Target, a bacterial CdiA-CT RNase A domain-containing protein from Bacillaceae: MPSKYRLSCLSSSFTDRATAEKVASKVLSNLNNKKAVAAWISNPQSKSKLVLSYEGAEVIGRGVKRDSTTVESMTNARIVLKKDGTGNYILTGYPN

Starting nanobody (VHH), numbered sequentially along the chain: QVQLVESGGGLVQAGGSLRLSCAASGSDSKIYLMGWYRQAPGKQRELVAAIVLEDLEIYADSVKGRFTISRGNAKNTVYLQMNSLSVEDTAVYYCAALYLVFDDESDQLRLVGYWGQGTQVTVSS

Predicted starting complex, target first:
Amino acid sequence: MPSKYRLSCLSSSFTDRATAEKVASKVLSNLNNKKAVAAWISNPQSKSKLVLSYEGAEVIGRGVKRDSTTVESMTNARIVLKKDGTGNYILTGYPN
Amino acid sequence: QVQLVESGGGLVQAGGSLRLSCAASGSDSKIYLMGWYRQAPGKQRELVAAIVLEDLEIYADSVKGRFTISRGNAKNTVYLQMNSLSVEDTAVYYCAALYLVFDDESDQLRLVGYWGQGTQVTVSS
């Protein structure tokens, strides 16, 4: 019997390391994204979360979208930066 | 195994200068942030200066115009030039590096952070 928790916890995955690194490079080398990150880090009053988007035409991963049980091919990705409240940063990058 | 090696701390008179250096080794992953934090007794560790995304320089307001972060010729090395030091700059200075890595368990991107052991900077009046 599949548990409800397992289905709701499914996340997306990049096809492989090389694909993930290519997406990260494009997202993080983009000038507008670099400016956004710099402003976000420099301002201690900035929101705890910053989201950077990647939009592509080729499949870069697979996953289950929010409120879905279907595994889908994905061409987009998000890189989410979060402040952890202790002066550290958390980053997660995933297809969507 | 990632290691961060700091050097250049010490005792200096107010108005003086110091130059800190840090070299990171032990990983080929891309460094997202490399720079310096400091912690004075009884205070939280705070950002001083960092290089983000290879070339973006970030400074705390309290050090702007006095401190300069730069990259060395050697890969994964940063320097902090500290000028016009005052007693408020007294702290342990920590090199920090945040690596952007592919996490094999989740097949997602993650940051993995490392700290140096710290180098004491003491500014005397």
């Amino acid at each position: 019997m599949p548990s409800k928790y397992r289905l709701s916890c499914l996340s997306s995955s990049f096809t492989d390391r090389a694909t993930a690194e290519k997406v990260a490079s494009k997202v993080l080398s983009n000038l507008n994204n670099k400016k956004a990150v710099a402003a976000w880090i420099s301002n201690p009053q900035s929101k705890s979360k910053l989201v950077l988007s990647y939009e592509g035409a080729e499949v870069i991963g697979r996953g289950v979208k929010r409120d879905s049980t279907t595994v889908e091919s994905m061409t987009n990705a998000r890189i989410v930066l979060k402040k952890d409240g202790t002066g550290n940063y958390i980053l997660t990058g995933y297809p969507n | 195994q990632v290691q961060l090696v700091e050097s250049g701390g010490g005792l200096v008179q107010a108005g003086g200068s110091l130059r800190l250096s840090c070299a990171a080794s032990g990983s080929d992953s891309k460094i997202y942030l490399m720079g310096w934090y400091r912690q004075a007794p009884g205070k939280q560790r705070e950002l001083v200066a960092a290089i983000v995304l290879e070339d973006l320089e970030i400074y705390a307001d309290s050090v702007k115009g006095r401190f300069t972060i730069s990259r060395g010729n050697a890969k994964n090395t940063v320097y902090l030039q500290m000028n016009s030091l005052s007693v408020e700059d007294t702290a342990v200075y920590y090199c920090a590096a945040l690596y952007l890595v592919f996490d094999d368990e989740s097949d997602q991107l993650r940051l993995v952070g490392y700290w140096g052991q710290g180098t004491q900077v003491t500014v005397s009046s």

All structures and outcomes described here are computed predictions, and none has been measured in an experiment.

The first design applies Asp55Glu+Arg110Trp to the starting nanobody, which serves as the current lead. Asp55, in CDR2, forms a salt bridge with target Lys34, while Arg110, in CDR3, only grazes target Leu91. Predicted binding is reduced, and the mutations are dropped. The variant has no reliable modelled pose, so contacts cannot show whether the longer acid or the bulky indole is responsible.

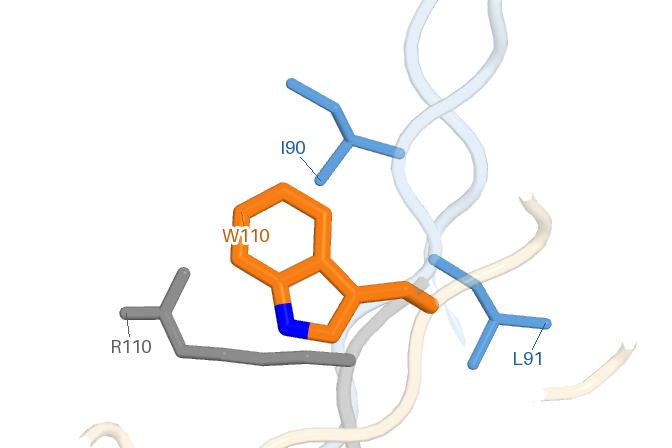
Arg110Trp is shown beside target Ile90 and Leu91, with the old side chain in gray, the new one in orange and target residues in blue. Only one of the repeated predictions is pictured each time, with dashes for its possible hydrogen bonds; some don't hold up in repeat predictions, and the text doesn't count them.

Leu53Phe+Arg110Ile alters a CDR2 leucine that rests against the target's helical residues Leu28, Lys34 and Val37, along with the same peripheral arginine. This design is a poorer predicted binder than the current lead. Phe53 keeps target Leu28 and Lys34 but exchanges Val37 for Ser29, and Ile110 still only brushes target Leu91. The rigid ring may fit this surface less well than leucine, although the lost charge at 110 could also matter.

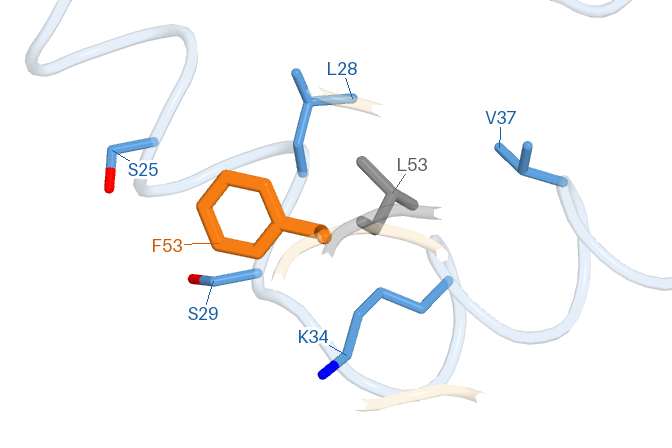
Leu53Phe is shown among target Leu28, Ser29, Lys34 and Val37.

Asp55Glu+Leu109Asn pairs the longer acid opposite target Lys34 with a CDR3 mutation. Leu109 nestles among target Phe14, Ala20, Ala24, Ile79 and Gly93, and its backbone hydrogen-bonds to that of Gly93. Predicted affinity is far lower, and no trustworthy pose emerges. A polar amide is probably ill suited to such nonpolar surroundings, but its effect cannot be separated from that of Glu55.

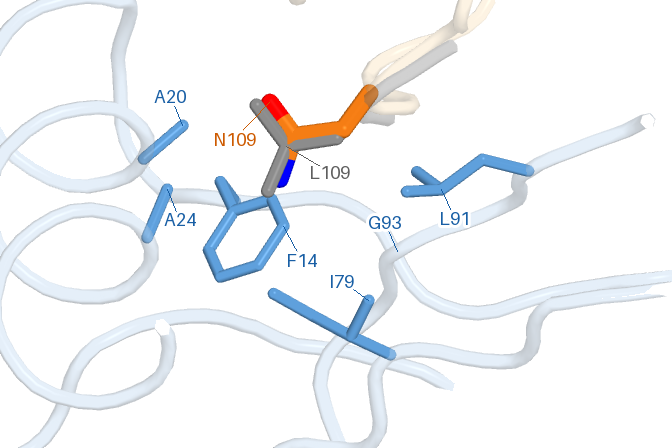
Leu109Asn is laid onto the earlier pose, near target Phe14, Ala20, Ala24 and Ile79.

Leu109Thr+Arg110Asn replaces that same enclosed leucine and its neighbor at the edge of target Leu91. The pair is predicted to diminish binding. The nanobody shifts, leaving Thr109 against target Leu91 and Asn110 in faint contact with target Ile90 and Leu91. Binder Tyr32 gains a hydrogen bond to the target's Leu28 backbone, but binder Leu100 loses target Leu91. Threonine may be too small and polar to take over leucine's role.

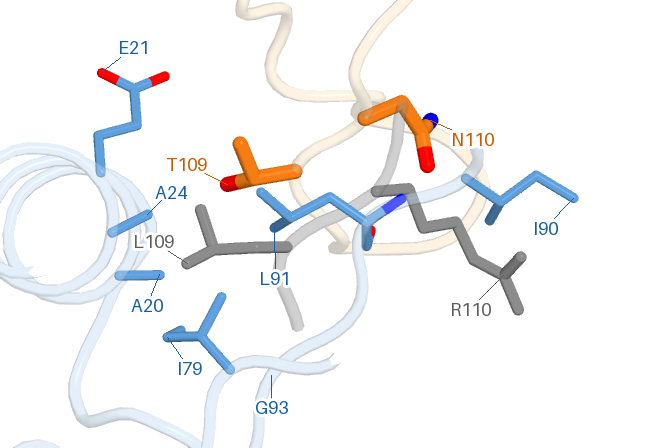
Leu109Thr+Arg110Asn appears with target Ala20, Ala24, Ile79, Ile90 and Leu91.

Phe102Gly+Leu111Tyr also falls in CDR3, where Phe102 lies against target Asp16, Arg17 and Ala20, and Leu111 covers the target's strand residues Tyr89 and Leu91. The design is predicted to bind much more weakly. It cannot be placed on the target with confidence. Glycine removes a ring and loosens the loop, while tyrosine may crowd the strand, and either could account for the loss.

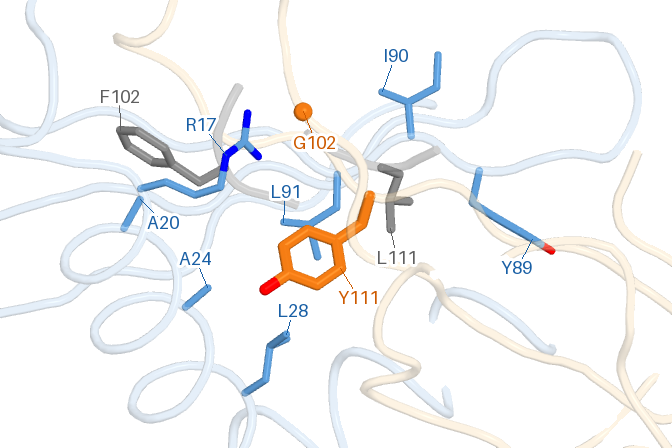
Phe102Gly+Leu111Tyr is drawn with target Arg17, Ala20, Tyr89 and Leu91.

In Leu56Trp+Leu98Val, the CDR2 leucine touching target Lys34 grows, and the CDR3 leucine touching target Tyr89 shrinks. The result is a far poorer predicted binder with no dependable pose. Tryptophan might be too large beside the helix, or valine too short to reach the target's tyrosine.

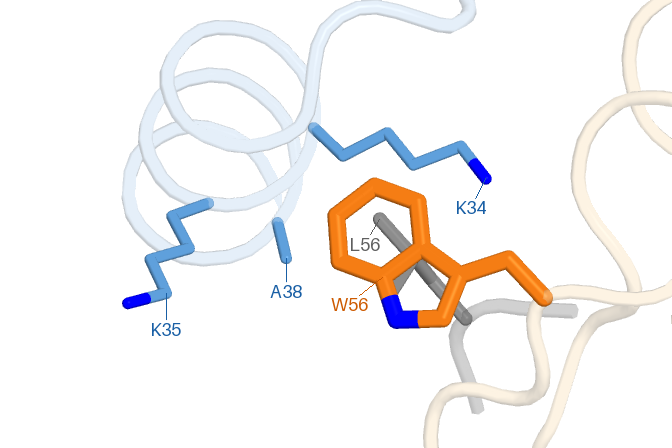
Leu56Trp is shown next to target Lys34, Lys35 and Ala38.

Leu56Arg+Ile58Leu changes CDR2 residues that lean on target Lys34 and Ala38, respectively. Predicted affinity is lower, and the binding geometry is uncertain. An arginine at 56 would sit near target Lys34 and Lys35, making charge repulsion a plausible cause, though the altered branching at 58 may contribute.

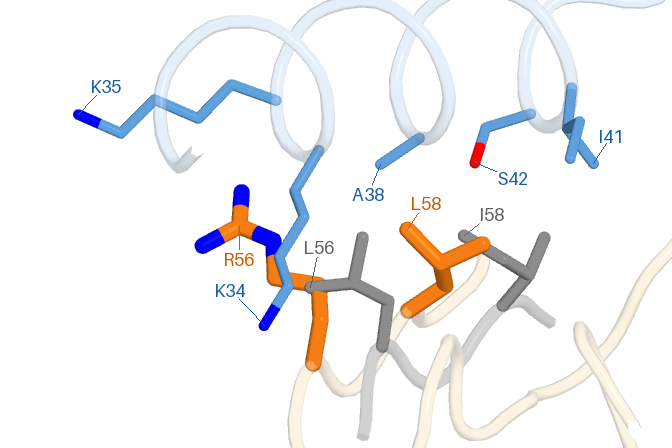
Leu56Arg+Ile58Leu appears alongside target Lys34, Lys35, Ala38 and Ile41.

Leu53Gly+Leu98Lys removes the side chain that meets target Leu28, Lys34 and Val37, and lengthens the one against target Tyr89. Predicted binding is essentially unchanged, so the starting nanobody remains the current lead. In a shifted pose, Gly53 hardly reaches target Lys34, while Lys98 stays on target Tyr89, presumably through its hydrocarbon stem. New contacts, such as binder Leu56 with target Lys35, may offset those lost, including CDR3's hold on target Ser13.

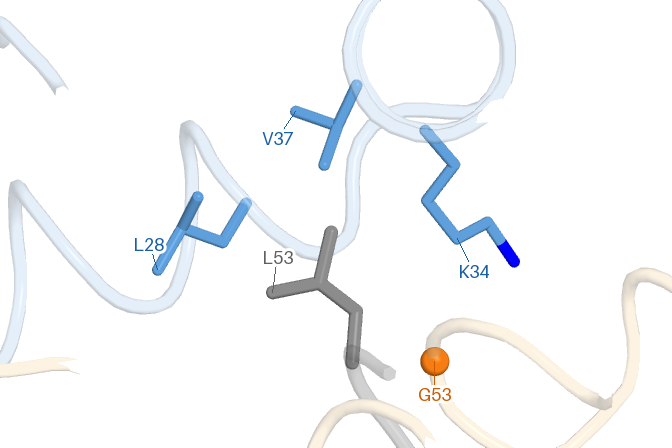
Leu53Gly is shown with target Leu28, Lys34 and Val37.

Tyr32Thr+Leu56Lys exchanges the CDR1 tyrosine lying on target Val37 and Leu81, together with the leucine beside target Lys34. These mutations are predicted to diminish binding sharply. With no credible pose to inspect, the explanation is tentative: threonine cannot span the space of an aromatic ring, and lysine brings positive charge toward an already positive patch.

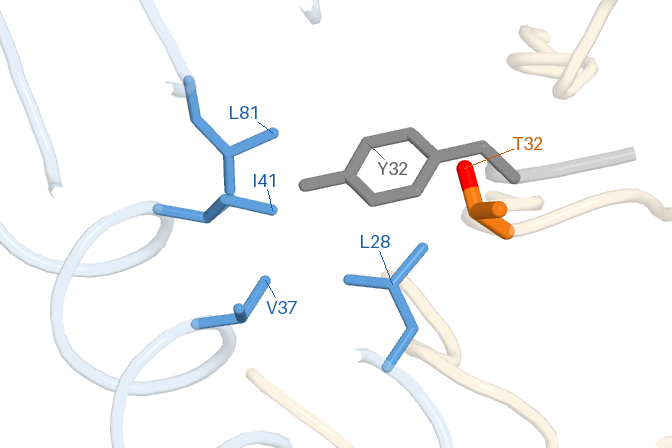
Tyr32Thr is drawn among target Leu28, Val37, Ile41 and Leu81.

Ile58Arg is a single mutation of the CDR2 residue that contacts target Ala38. It is predicted to boost binding, and this design becomes the current lead. Arg58 stretches along target Ala38 and Ala39 and hydrogen-bonds to Ser42, suggesting that a long stem with a polar tip suits these small helical residues. The whole pose also moves, so the benefit may not be purely local. Binder Tyr32 gains a hydrogen bond to the target's Leu28 backbone and binder Val52 meets target Lys34, while binder Leu53 trades target Leu28 for Ser29.

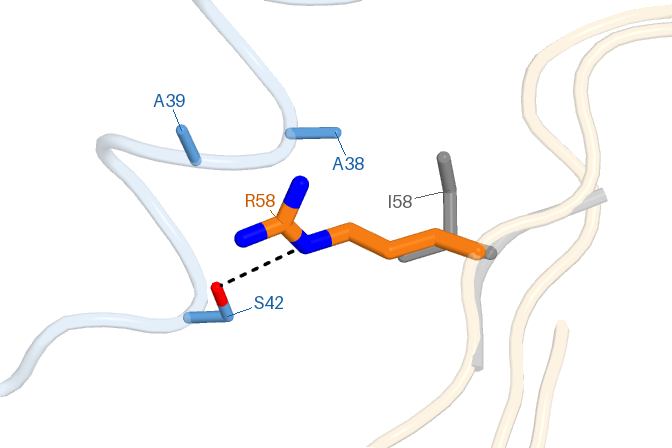
Ile58Arg is shown near target Ala38, Ala39 and Ser42, with the old binder laid onto the new pose.

Val52Tyr+Asp55Glu, built on the Arg58 lead, alters CDR2 residues that both engage target Lys34, the valine by packing and the aspartate by a salt bridge. Predicted binding is greatly reduced. Tyr52 touches target Lys34 and Ala38, but Glu55 makes no lasting contact. Losing the salt bridge is a plausible cause, consistent with the earlier Glu55 designs, although each carries another mutation. Extra CDR3 contacts appear without rescuing the design.

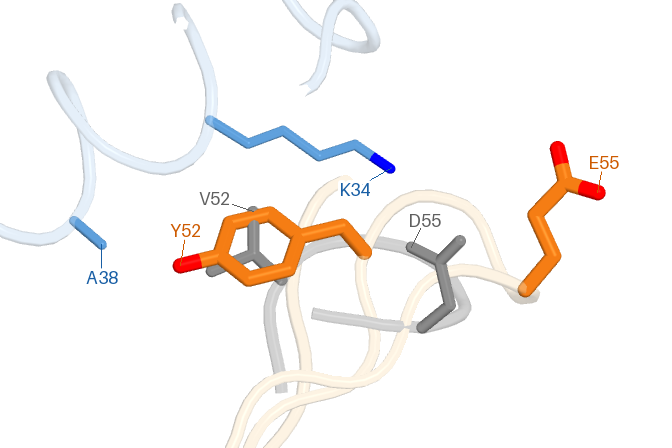
Val52Tyr+Asp55Glu appears beside target Lys34 and Ala38.

Phe102Tyr+Asp104Phe modifies the part of CDR3 facing target Arg17, where Phe102 packs and Asp104 forms a salt bridge. The design is predicted to bind more tightly, and both mutations are carried forward. Tyr102 hydrogen-bonds to target Arg17 and lies against both Arg17 and Glu21, whereas Phe104 finds no stable partner. The hydroxyl probably suits this charged helical surface, though the pair does not isolate its effect. The salt bridge at 104 appears dispensable in this setting.

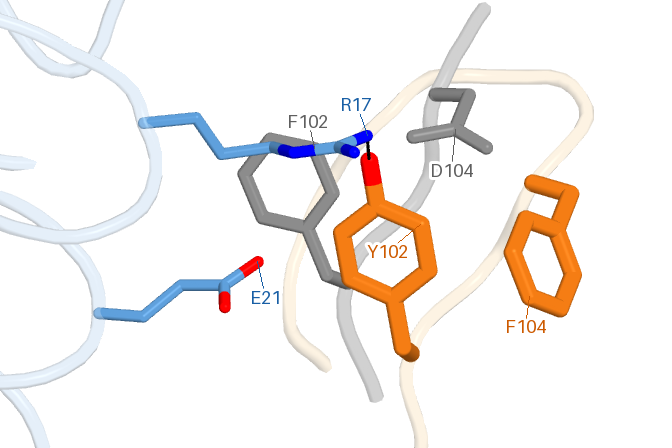
Phe102Tyr+Asp104Phe is shown with target Arg17 and Glu21.

Val52Thr+Val112Ser puts hydroxyl groups in place of a CDR2 valine resting on target Lys34 and a CDR3 valine that skims target Asn88. Predicted affinity is much lower than that of the current lead, and the modelled placement is unreliable. Threonine is close to valine in shape, so position 52 may prefer a side chain that is both compact and nonpolar. Alternatively, Val112 may help support its loop.

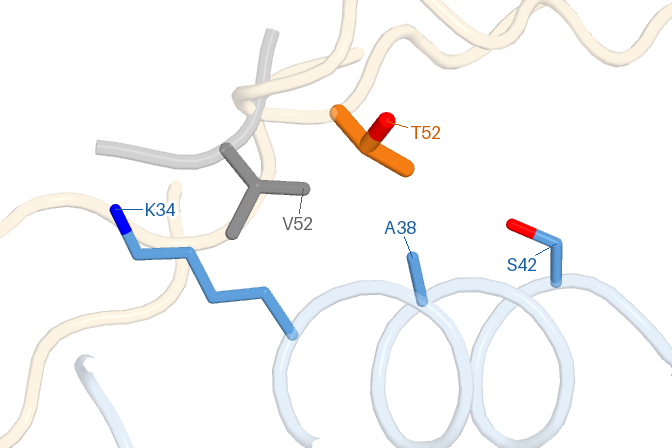
Val52Thr is drawn near target Lys34, Ala38 and Ser42.

Arg58Ile+Tyr102Phe restores the starting residues at both positions. In the current lead, Arg58 lies along target Ala38 and Ala39, and Tyr102 engages target Arg17 and Glu21. The reversion is a poorer predicted binder and is set aside. Ile58 reaches only target Ala38, while Phe102 stays on target Arg17 without the hydrogen bond or the Glu21 contact. This supports the value of the longer, polar-tipped side chains, at least as a pair.

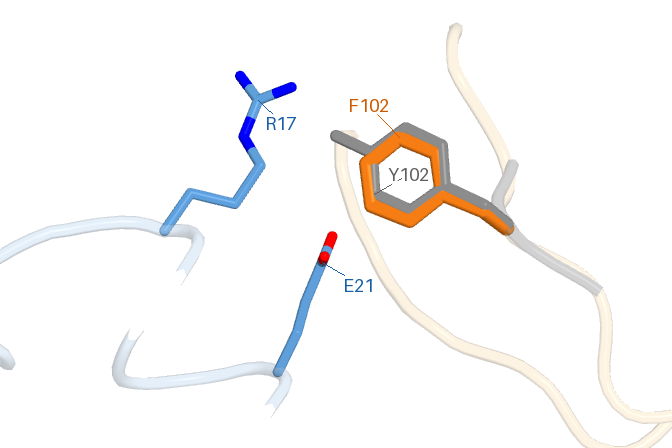
Tyr102Phe is shown beside target Arg17 and Glu21.

Ser106Tyr+Gly113Arg enlarges small CDR3 residues. Ser106 has no persistent target contact in the current lead, and Gly113 hydrogen-bonds through its backbone to target Asn88. Predicted binding is improved, making this the current lead. Arg113 keeps the backbone bond and adds hydrogen bonds to target Tyr89 and the backbone of target Gly87. Nearby, binder Arg110 gains a salt bridge with target Asp84. Tyr106 remains unengaged, so Arg113 is the likelier contributor, although it is not tested alone.

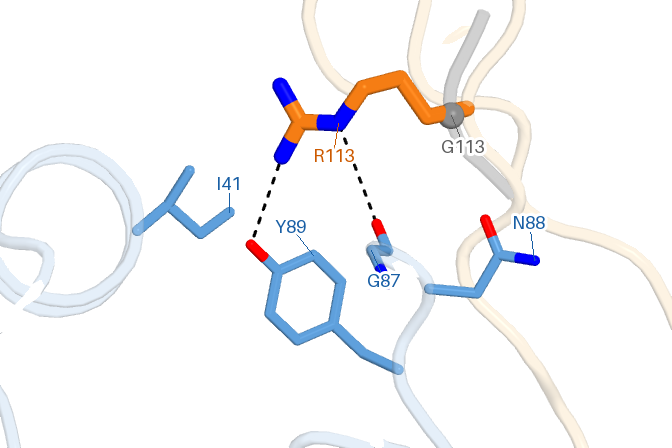
Gly113Arg appears with target Ile41, Gly87, Asn88 and Tyr89.

Leu33Ser+Leu98Ile changes a CDR1 leucine with no regular target contact and the CDR3 leucine against target Tyr89. This design is predicted to bind far more weakly. Ile98 leaves the tyrosine and only grazes target Ile41. Binder Tyr32 also loses its hydrogen bond to target Leu28, and binder Arg58 loses target Ala39. Branching close to the backbone may be unfavorable at 98, which would fit the valine and lysine designs, but Ser33 could also unsettle the nanobody's own packing.

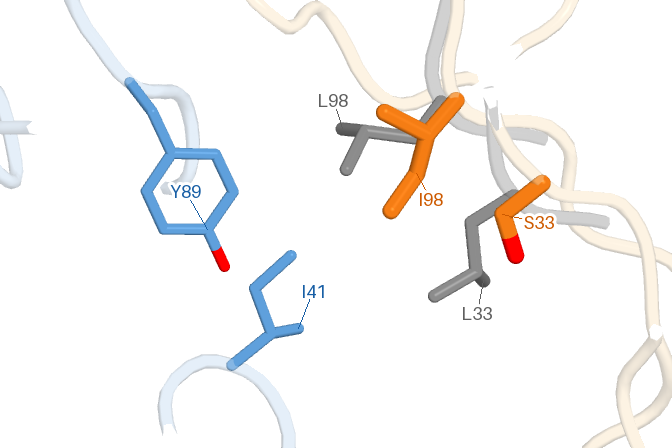
Leu33Ser+Leu98Ile is shown with target Ile41 and Tyr89.

Phe104Arg replaces a CDR3 ring that, in the current lead, has come to rest on target Arg17. Predicted affinity is about the same, and Phe104 is retained. Arg104 has no consistent contact with the target, which suggests that the ring's packing contributes little.

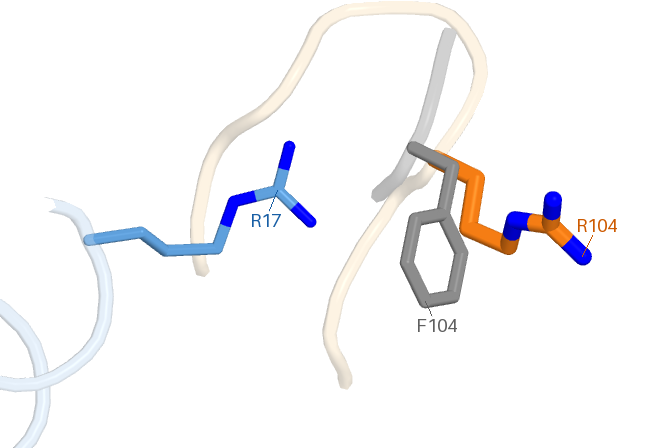
Phe104Arg is drawn next to target Arg17.

Tyr32Arg+Tyr102Arg substitutes tyrosines in CDR1 and CDR3. Tyr32 sits on target Leu28 and Val37 and hydrogen-bonds to the Leu28 backbone, while Tyr102 lies against target Arg17 and Glu21. Predicted binding is strongly reduced, and no convincing pose is found. Arginine probably replaces a ring poorly on the nonpolar patch facing 32, and at 102 it may be repelled by target Arg17.

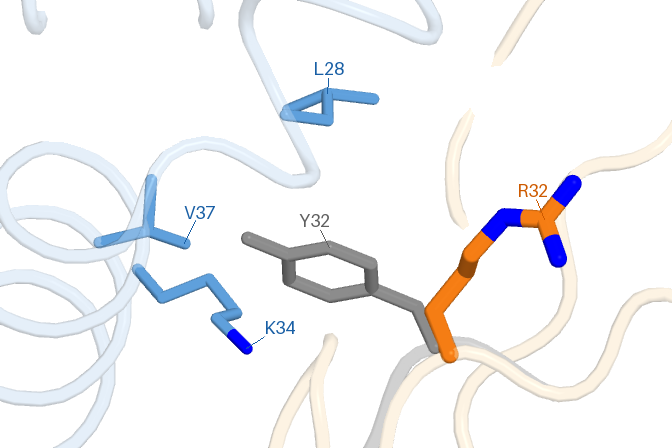
Tyr32Arg is laid onto the earlier pose, beside target Leu28, Lys34 and Val37.

The best design overall carries Ile58Arg+Phe102Tyr+Asp104Phe+Ser106Tyr+Gly113Arg. It is a far better predicted binder than the starting nanobody, and its interface is modelled with confidence.

Final sequence: QVQLVESGGGLVQAGGSLRLSCAASGSDSKIYLMGWYRQAPGKQRELVAAIVLEDLERYADSVKGRFTISRGNAKNTVYLQMNSLSVEDTAVYYCAALYLVYDFEYDQLRLVRYWGQGTQVTVSS

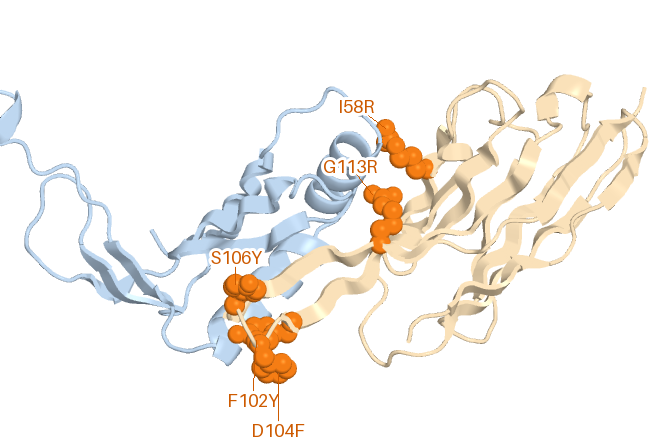
The final complex is shown with the target in pale blue, the binder in pale orange and the side chains that differ from the start as orange spheres.

Along this target's helices, the predictions favor nonpolar packing bordered by well-placed polar groups. Binder Tyr32 covers target Leu28 and Val37, while compact aliphatic residues at binder positions 52, 53 and 56 surround target Lys34 and binder Asp55 pairs with its charge. Arginine at 58, reaching target Ala39 and Ser42, is the one gain traced to a single mutation. At 102, the preferred designs present a tyrosine to target Arg17 and Glu21.

Along the target's strand and loop, the predictions favor binder leucines at 98, 109 and 111 against target Tyr89 and Leu91, with 109 and 111 also pairing backbone to backbone. Binder arginines at 110 and 113 supply polar contacts to target Asp84 and to Gly87 through Tyr89. Binder position 104 appears tolerant, and 106 makes no lasting contact in the final model.

The changes to avoid are inferred from paired mutations and are therefore less certain. The predictions disfavor lengthening binder Asp55, placing positive charge or great bulk at 56, making 52 larger or more polar, using beta-branched residues at 98, putting small polar residues at 109, and removing the aromatic rings at 32 and 102.